# Substitutions in a nanobody directed at a PqqD family protein

The target is a PqqD family protein from Novosphingobium.

Target sequence: MTPPLTGPISKRHDSFVETAIDDETVMMSLQSGDFFSLRGSAAAIWELLDGTRDRAAICAQLALEHTAQPDDIARDVDAFLNDLVSAGLIAAG

Starting nanobody sequence: QVQLQESGGGLVQAGGSLRLSCKASGIDLSIDRVTWYRQAPGKERELVALIGRSGLIKTVDSVKGRFTISRDNVQNTVYLEMNNLKPEDTAVYYCNALNTDTGDDYWGQGTQVTVSS

All structures, and the effect of every substitution, are computed predictions rather than measurements.

## T100E/D101E

Variant T100E/D101E has higher predicted target affinity than the starting design. Both positions lie in the binder's CDR3 (numbering is sequential along each chain). Thr100 only grazes target Asn82, whereas Glu100 sits near the like charge of target Asp83. Glu101 keeps the salt bridge that Asp101 makes with target Arg75 and also packs against that residue. The longer reach of Glu101 may outweigh repulsion at position 100, but neither substitution is tested alone. Both enter the baseline, the best design so far, on which each new variant is built.

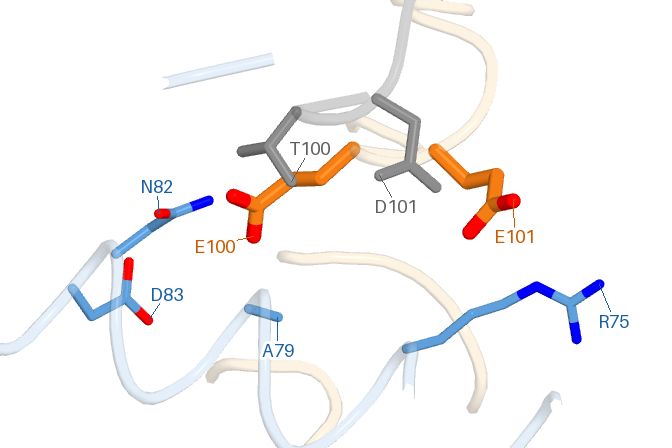
T100E/D101E near target Arg75, Ala79, Asn82 and Asp83, with old side chains in gray, new ones in orange and target residues in blue. Dashes in these pictures mark polar contacts in a single prediction; only those that persist from model to model count as bonds in the text.

## D28L

Introduced into the binder's CDR1, D28L compromises predicted affinity. Neither Asp28 nor Leu28 is in stable contact with the target, so the contacts do not explain the loss. The baseline keeps Asp28.

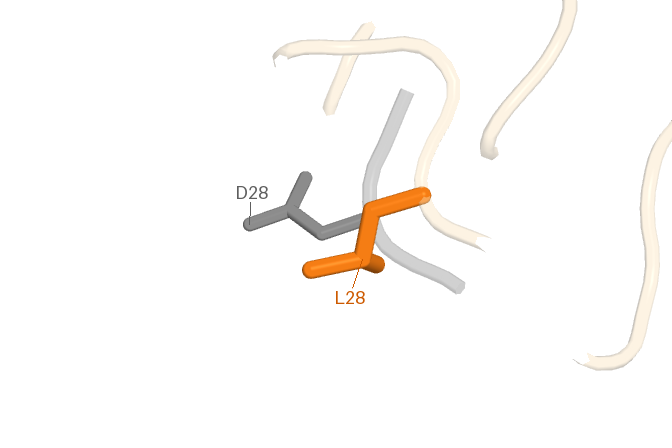
D28L, with no target residue near enough to be drawn.

## T59S

The T59S variant is predicted to bind the target worse than the baseline. In CDR2, threonine and serine make the same main-chain hydrogen bond with target Phe35. Elsewhere, binder Asp61 gains contact with target Phe35, while binder Ser54 loses its backbone bond to target Ala42. The branched threonine side chain favors an extended backbone and may help hold this segment in place. Thr59 stays.

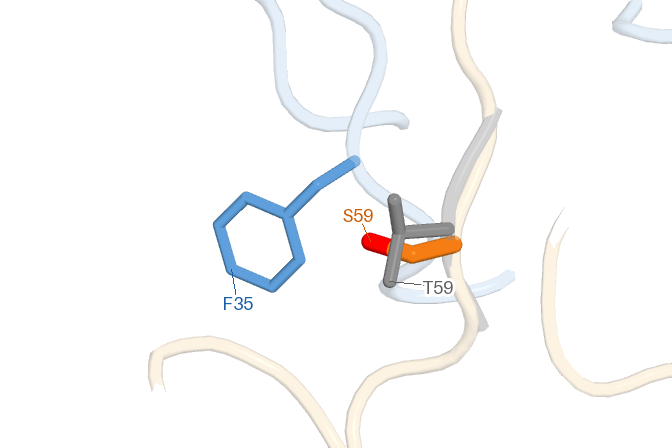
T59S beside target Phe35.

## S54D

Here S54D, in CDR2, is examined, and it greatly diminishes predicted binding. Binder Ser54 forms backbone hydrogen bonds with target Ser41 and Ala42 and rests against target Ala42 and Phe80. With aspartate, the binder has no reliable placement on the target. A larger, charged group probably fits poorly in this close-packed site, and Ser54 is retained.

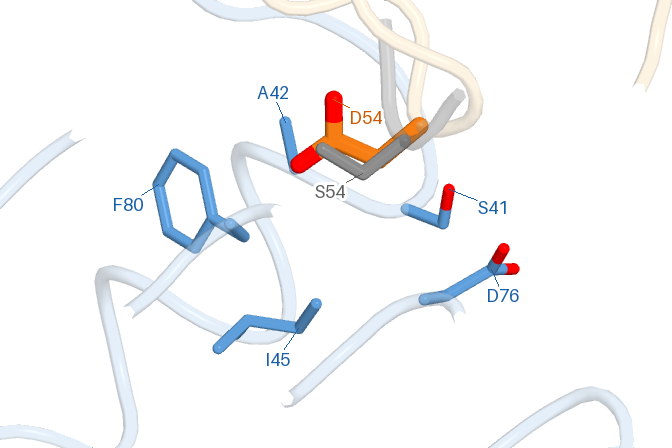
S54D laid onto the baseline's pose, with target Ser41, Ala42, Ile45, Asp76 and Phe80.

## G52Y

For variant G52Y, predicted target affinity is higher than the baseline's. Gly52 in CDR2 scarcely reaches target Asp83, whereas tyrosine packs against it. Binder Arg33 loses its salt bridge to that same aspartate, and binder Ser54 loses its backbone bonds to target Ser41 and Ala42. The surface supplied by the ring appears to more than compensate. Tyr52 joins the baseline.

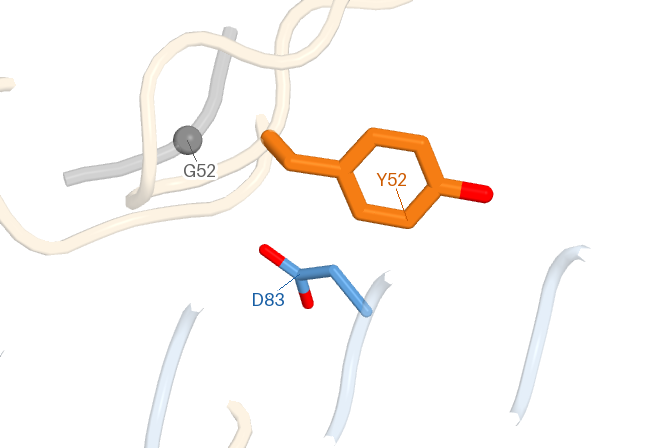
G52Y beside target Asp83.

## S54D with Tyr52 present

Introduced into this updated baseline, S54D severely compromises predicted affinity. Binder Ser54 now lies against target Phe80 and hydrogen-bonds to target Asp83. The variant yields no dependable model of the complex, plausibly because it replaces a hydrogen-bond donor with a carboxylate next to an acidic residue. Ser54 again stays.

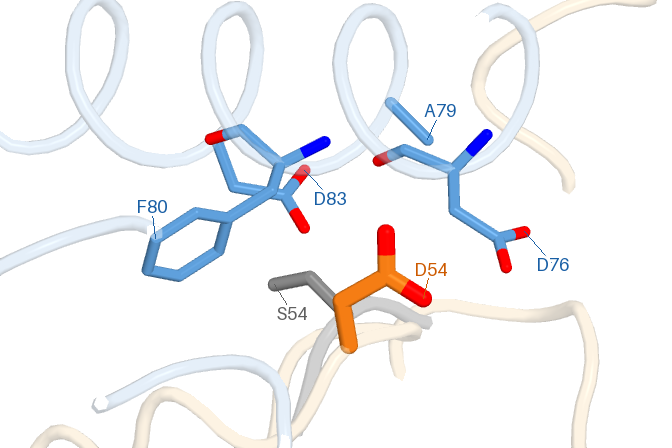
S54D with target Asp76, Ala79, Phe80 and Asp83.

## R33K

The R33K variant is expected to bind the target about as well as the baseline. With Tyr52 present, Arg33 in CDR1 has no persistent target contact, and lysine makes none either, which fits the neutral result. Binder Asp61 gains contact with target Phe35, and binder Arg53 is no longer near the like charge of target Arg75, with no evident net benefit. The substitution is not carried forward.

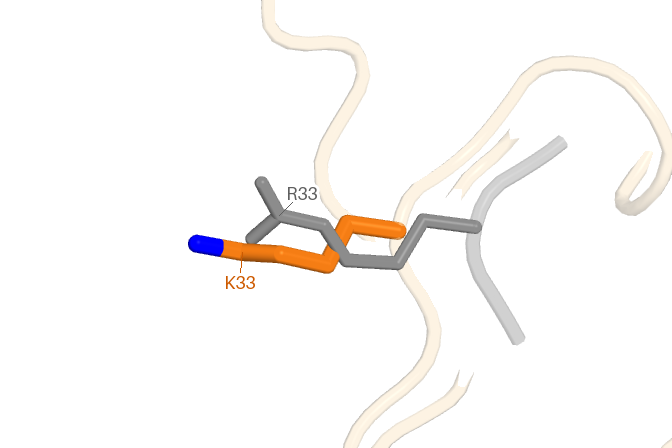
R33K, with no target residue close enough to show.

## L56Y

Here L56Y is examined, and modelled binding is sharply diminished by it. Leu56 in CDR2 nestles against target Phe36, Leu38 and Asp83, a largely hydrophobic setting suited to an aliphatic side chain. The tyrosine variant cannot be placed with confidence, which suggests that its longer, polar-tipped ring does not fit. Leu56 is kept.

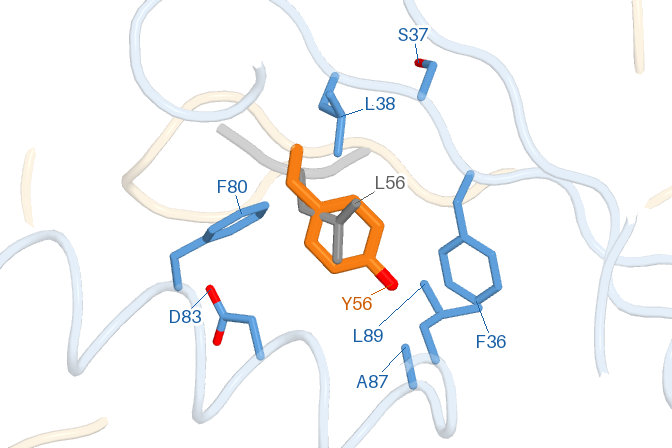
L56Y laid onto the baseline's pose, among target residues including Phe36, Leu38, Phe80 and Asp83.

## G55W

Variant G55W has far lower predicted affinity than the baseline. Gly55 in CDR2 only brushes target Ser37 and Leu38, and tryptophan leaves the binding arrangement uncertain. The loop may lack room for a large side chain, or may need a backbone conformation that glycine adopts most easily. Gly55 remains.

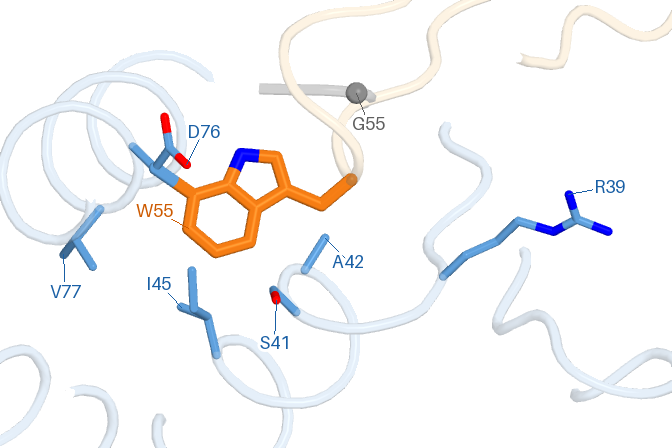
G55W with target Arg39, Ser41, Ala42, Ile45, Asp76 and Val77.

## S54R/K58Y

Introduced together into CDR2, S54R/K58Y gives a heavily compromised predicted affinity. In the baseline, binder Ser54 engages target Phe80 and Asp83, while binder Lys58 lies against target Asp34 and Phe36 and forms a salt bridge with the former. No trustworthy pose emerges for the variant. Either bulkier residue could be responsible, and neither is adopted.

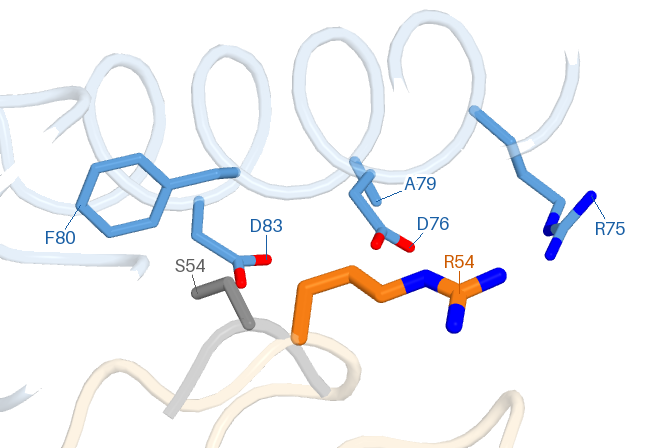
S54R with target Arg75, Asp76, Ala79, Phe80 and Asp83.

## G55L/E100Y

The G55L/E100Y variant is predicted to bind the target much worse. Binder Leu55 makes only glancing contact with target Ser37, Arg39 and Ala42. In CDR3, Tyr100 packs against target Ala79 and removes the like-charge pairing with target Asp83, which looks favorable in itself. Together with G55W, this casts suspicion on the loss of glycine, although the two effects are not separated. The baseline is unchanged.

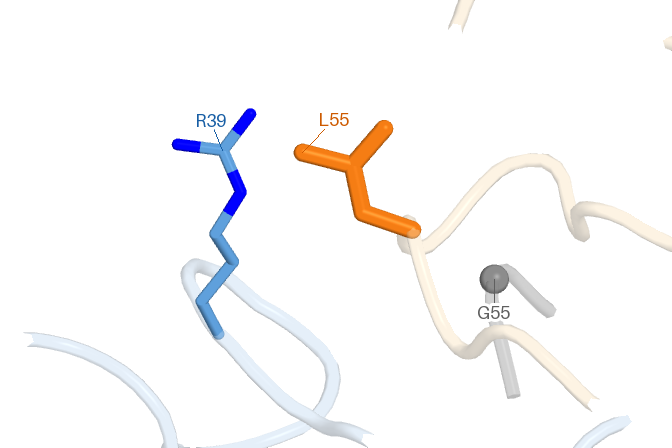
G55L beside target Arg39.

## S54N/G55I

Here the CDR2 pair S54N/G55I is examined, and it greatly diminishes computed binding. It replaces both the serine that bonds to target Asp83 and the glycine beside target Ser37 and Leu38, and the resulting complex is too uncertain to assign contacts. Both new residues are neutral, so added bulk or altered loop shape is a likelier cause than charge. Neither is kept.

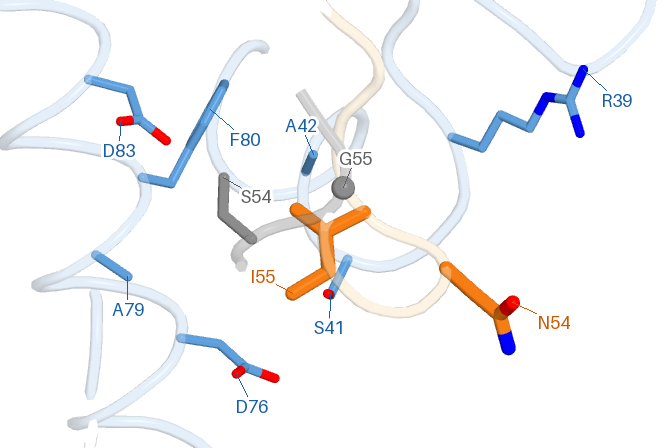
S54N/G55I with target residues including Arg39, Ala42, Phe80 and Asp83.

## K58L

Variant K58L shows higher predicted target affinity than the baseline. In CDR2, leucine gives up the salt bridge to target Asp34 but still packs against target Asp34 and Phe36. Binder Asp61, in the framework, also gains contact with target Phe35. The fit of leucine against this surface seems to matter more than the charge pair, whose benefit may be offset by the cost of shedding water. Leu58 enters the baseline.

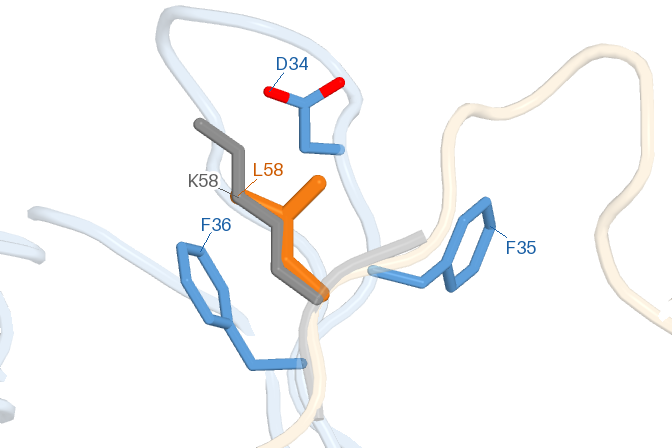
K58L with target Asp34, Phe35 and Phe36.

## L56Y with Leu58 present

Introduced alongside Leu58, L56Y again severely compromises predicted affinity. Binder Leu56 now touches target Leu84 as well as Phe36, Leu38 and Asp83, whereas the tyrosine variant has no well-defined pose. The same result in two backgrounds supports a mismatch between tyrosine and this hydrophobic site. Leu56 stays.

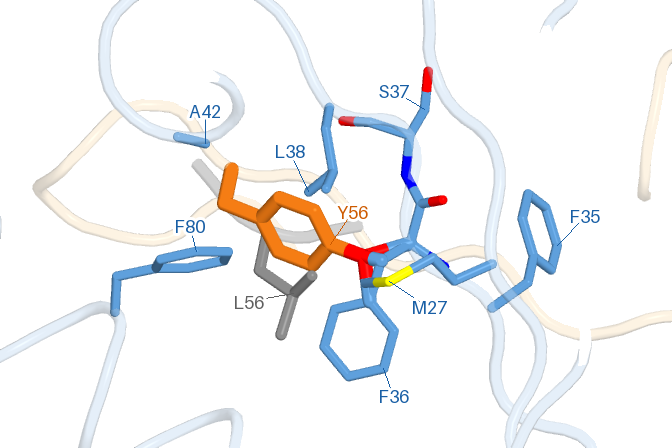
L56Y with target residues including Met27, Phe36, Leu38 and Phe80.

## R53K/S54E

The R53K/S54E variant is expected to bind the target far worse. In the baseline's CDR2, Arg53 rests on target Ala79, and Ser54 contacts target Phe80 and bonds to target Asp83 through both backbone and side chain. The variant cannot be positioned reliably. Glu54 may repeat the size and charge problem suggested for Asp54, though a contribution from Lys53 cannot be excluded. Both are dropped.

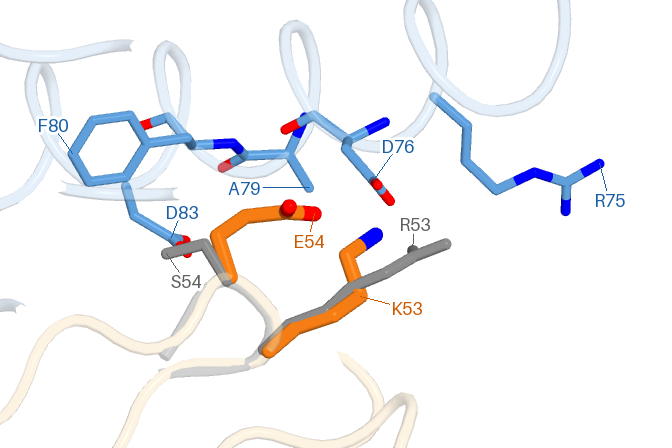
R53K/S54E laid onto the baseline's pose, with target Arg75, Asp76, Ala79, Phe80 and Asp83.

## L58I

Here L58I is examined, and predicted binding falls steeply. Binder Leu58 lies against target Asp34 and Phe36, but its isomer gives no convincing complex. Isoleucine branches closer to the backbone than either leucine or lysine, so shape, beyond hydrophobicity alone, probably governs this position. Leu58 is retained.

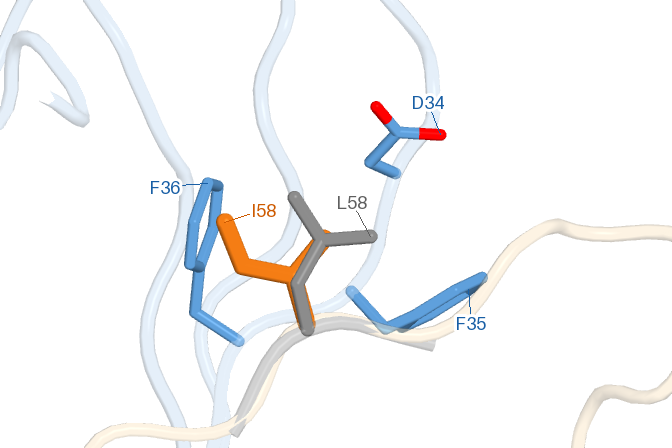
L58I laid onto the baseline's pose, with target Asp34, Phe35 and Phe36.

## Y52H

For variant Y52H, predicted affinity is far below the baseline's. Binder Tyr52 packs against target Asp83, while histidine leaves the pose unresolved. The smaller, more polar ring may not reproduce that packing. Size alone is an incomplete explanation, since earlier designs adopt a defined pose with glycine here. Tyr52 stays.

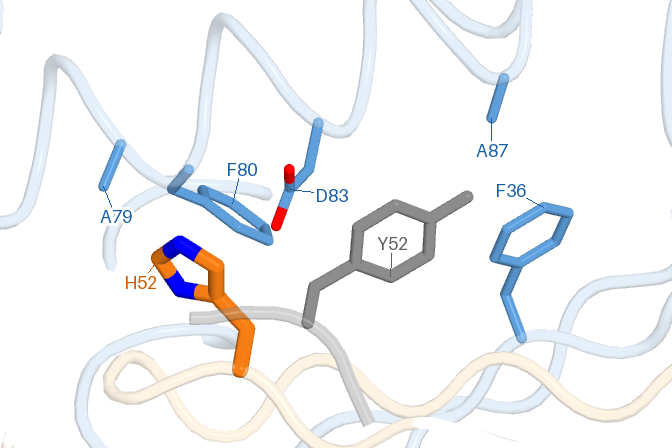
Y52H with target Phe36, Ala79, Phe80, Asp83 and Ala87.

## R53Q/N99D

Introduced into the binder, R53Q/N99D strongly compromises modelled affinity. Arg53 in CDR2 contacts target Ala79, whereas Asn99 in CDR3 has no lasting target contact. The variant's placement is uncertain. Both substitutions make the binder more negative, which may be unfavorable near target Asp76 and Asp83, but their separate roles are unknown. Neither is carried forward.

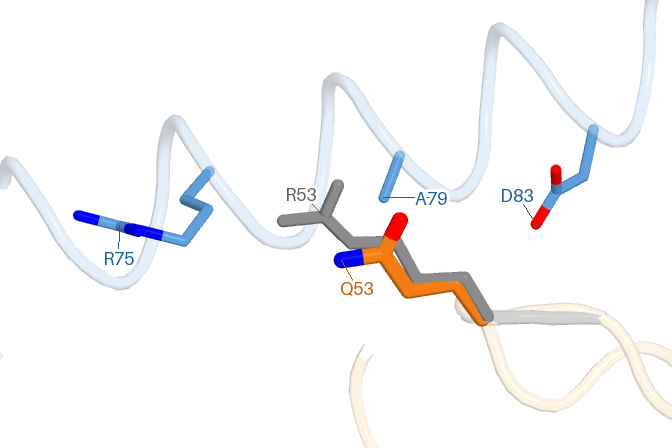
R53Q laid onto the baseline's pose, with target Arg75, Ala79 and Asp83.

## L56I

The L56I variant is predicted to bind the target worse. Binder Ile56 preserves contact with target Leu38, Asp83 and Leu84, but exchanges target Phe36 for Phe80. The penalty is milder than with tyrosine, suggesting that the site accepts an aliphatic residue of this size but prefers leucine's reach toward target Phe36. Leu56 is kept.

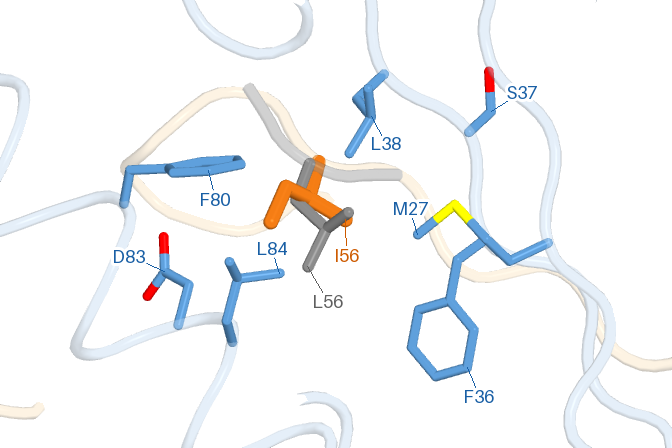
L56I with target residues including Phe36, Leu38, Phe80, Asp83 and Leu84.

## Final design and the target's preferences

The best design carries G52Y/K58L/T100E/D101E and is predicted to bind far better than the starting nanobody, with a confidently modelled interface.

Final sequence: QVQLQESGGGLVQAGGSLRLSCKASGIDLSIDRVTWYRQAPGKERELVALIYRSGLILTVDSVKGRFTISRDNVQNTVYLEMNNLKPEDTAVYYCNALNEETGDDYWGQGTQVTVSS

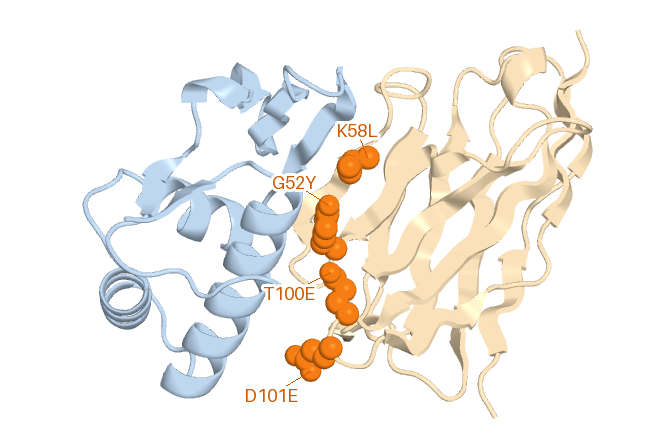
The whole final complex, with the target in pale blue, the binder in pale orange and the side chains that differ from the start as orange spheres.

The predictions favor an interface carried by CDR2, spanning a target strand and a target helix. Along the strand, binder Ile57 and Thr59 form main-chain hydrogen bonds with target Ser37 and Phe35, respectively, and framework Asp61 and Lys64 pack against target Phe35. Threonine is preferred to serine at binder position 59. Leucine is the best residue tried both at position 58, over target Asp34 and Phe36, and at position 56, between target Phe36, Leu38, Asp83 and Leu84.

Against the helix, the predictions favor binder Tyr52 on target Asp83 and a small hydrogen-bonding serine at position 54, beside target Phe80 and Asp83. Binder Arg53 rests on target Ala79, and position 55 is best left as glycine. The CDR3 glutamates at 100 and 101 are supported only as a pair: in the final complex, Glu100 remains near the like charge of target Asp83, and the Glu101 salt bridge is no longer seen.

The predictions disfavor acidic or larger residues at binder position 54, bulk at 55, histidine at 52, tyrosine at 56, and isoleucine at 56 or 58. Away from the final contacts, lysine is tolerated at 33, but leucine is disfavored at 28. Overall, they reward preserved backbone pairing and closely matched side-chain shape, even at the cost of a salt bridge.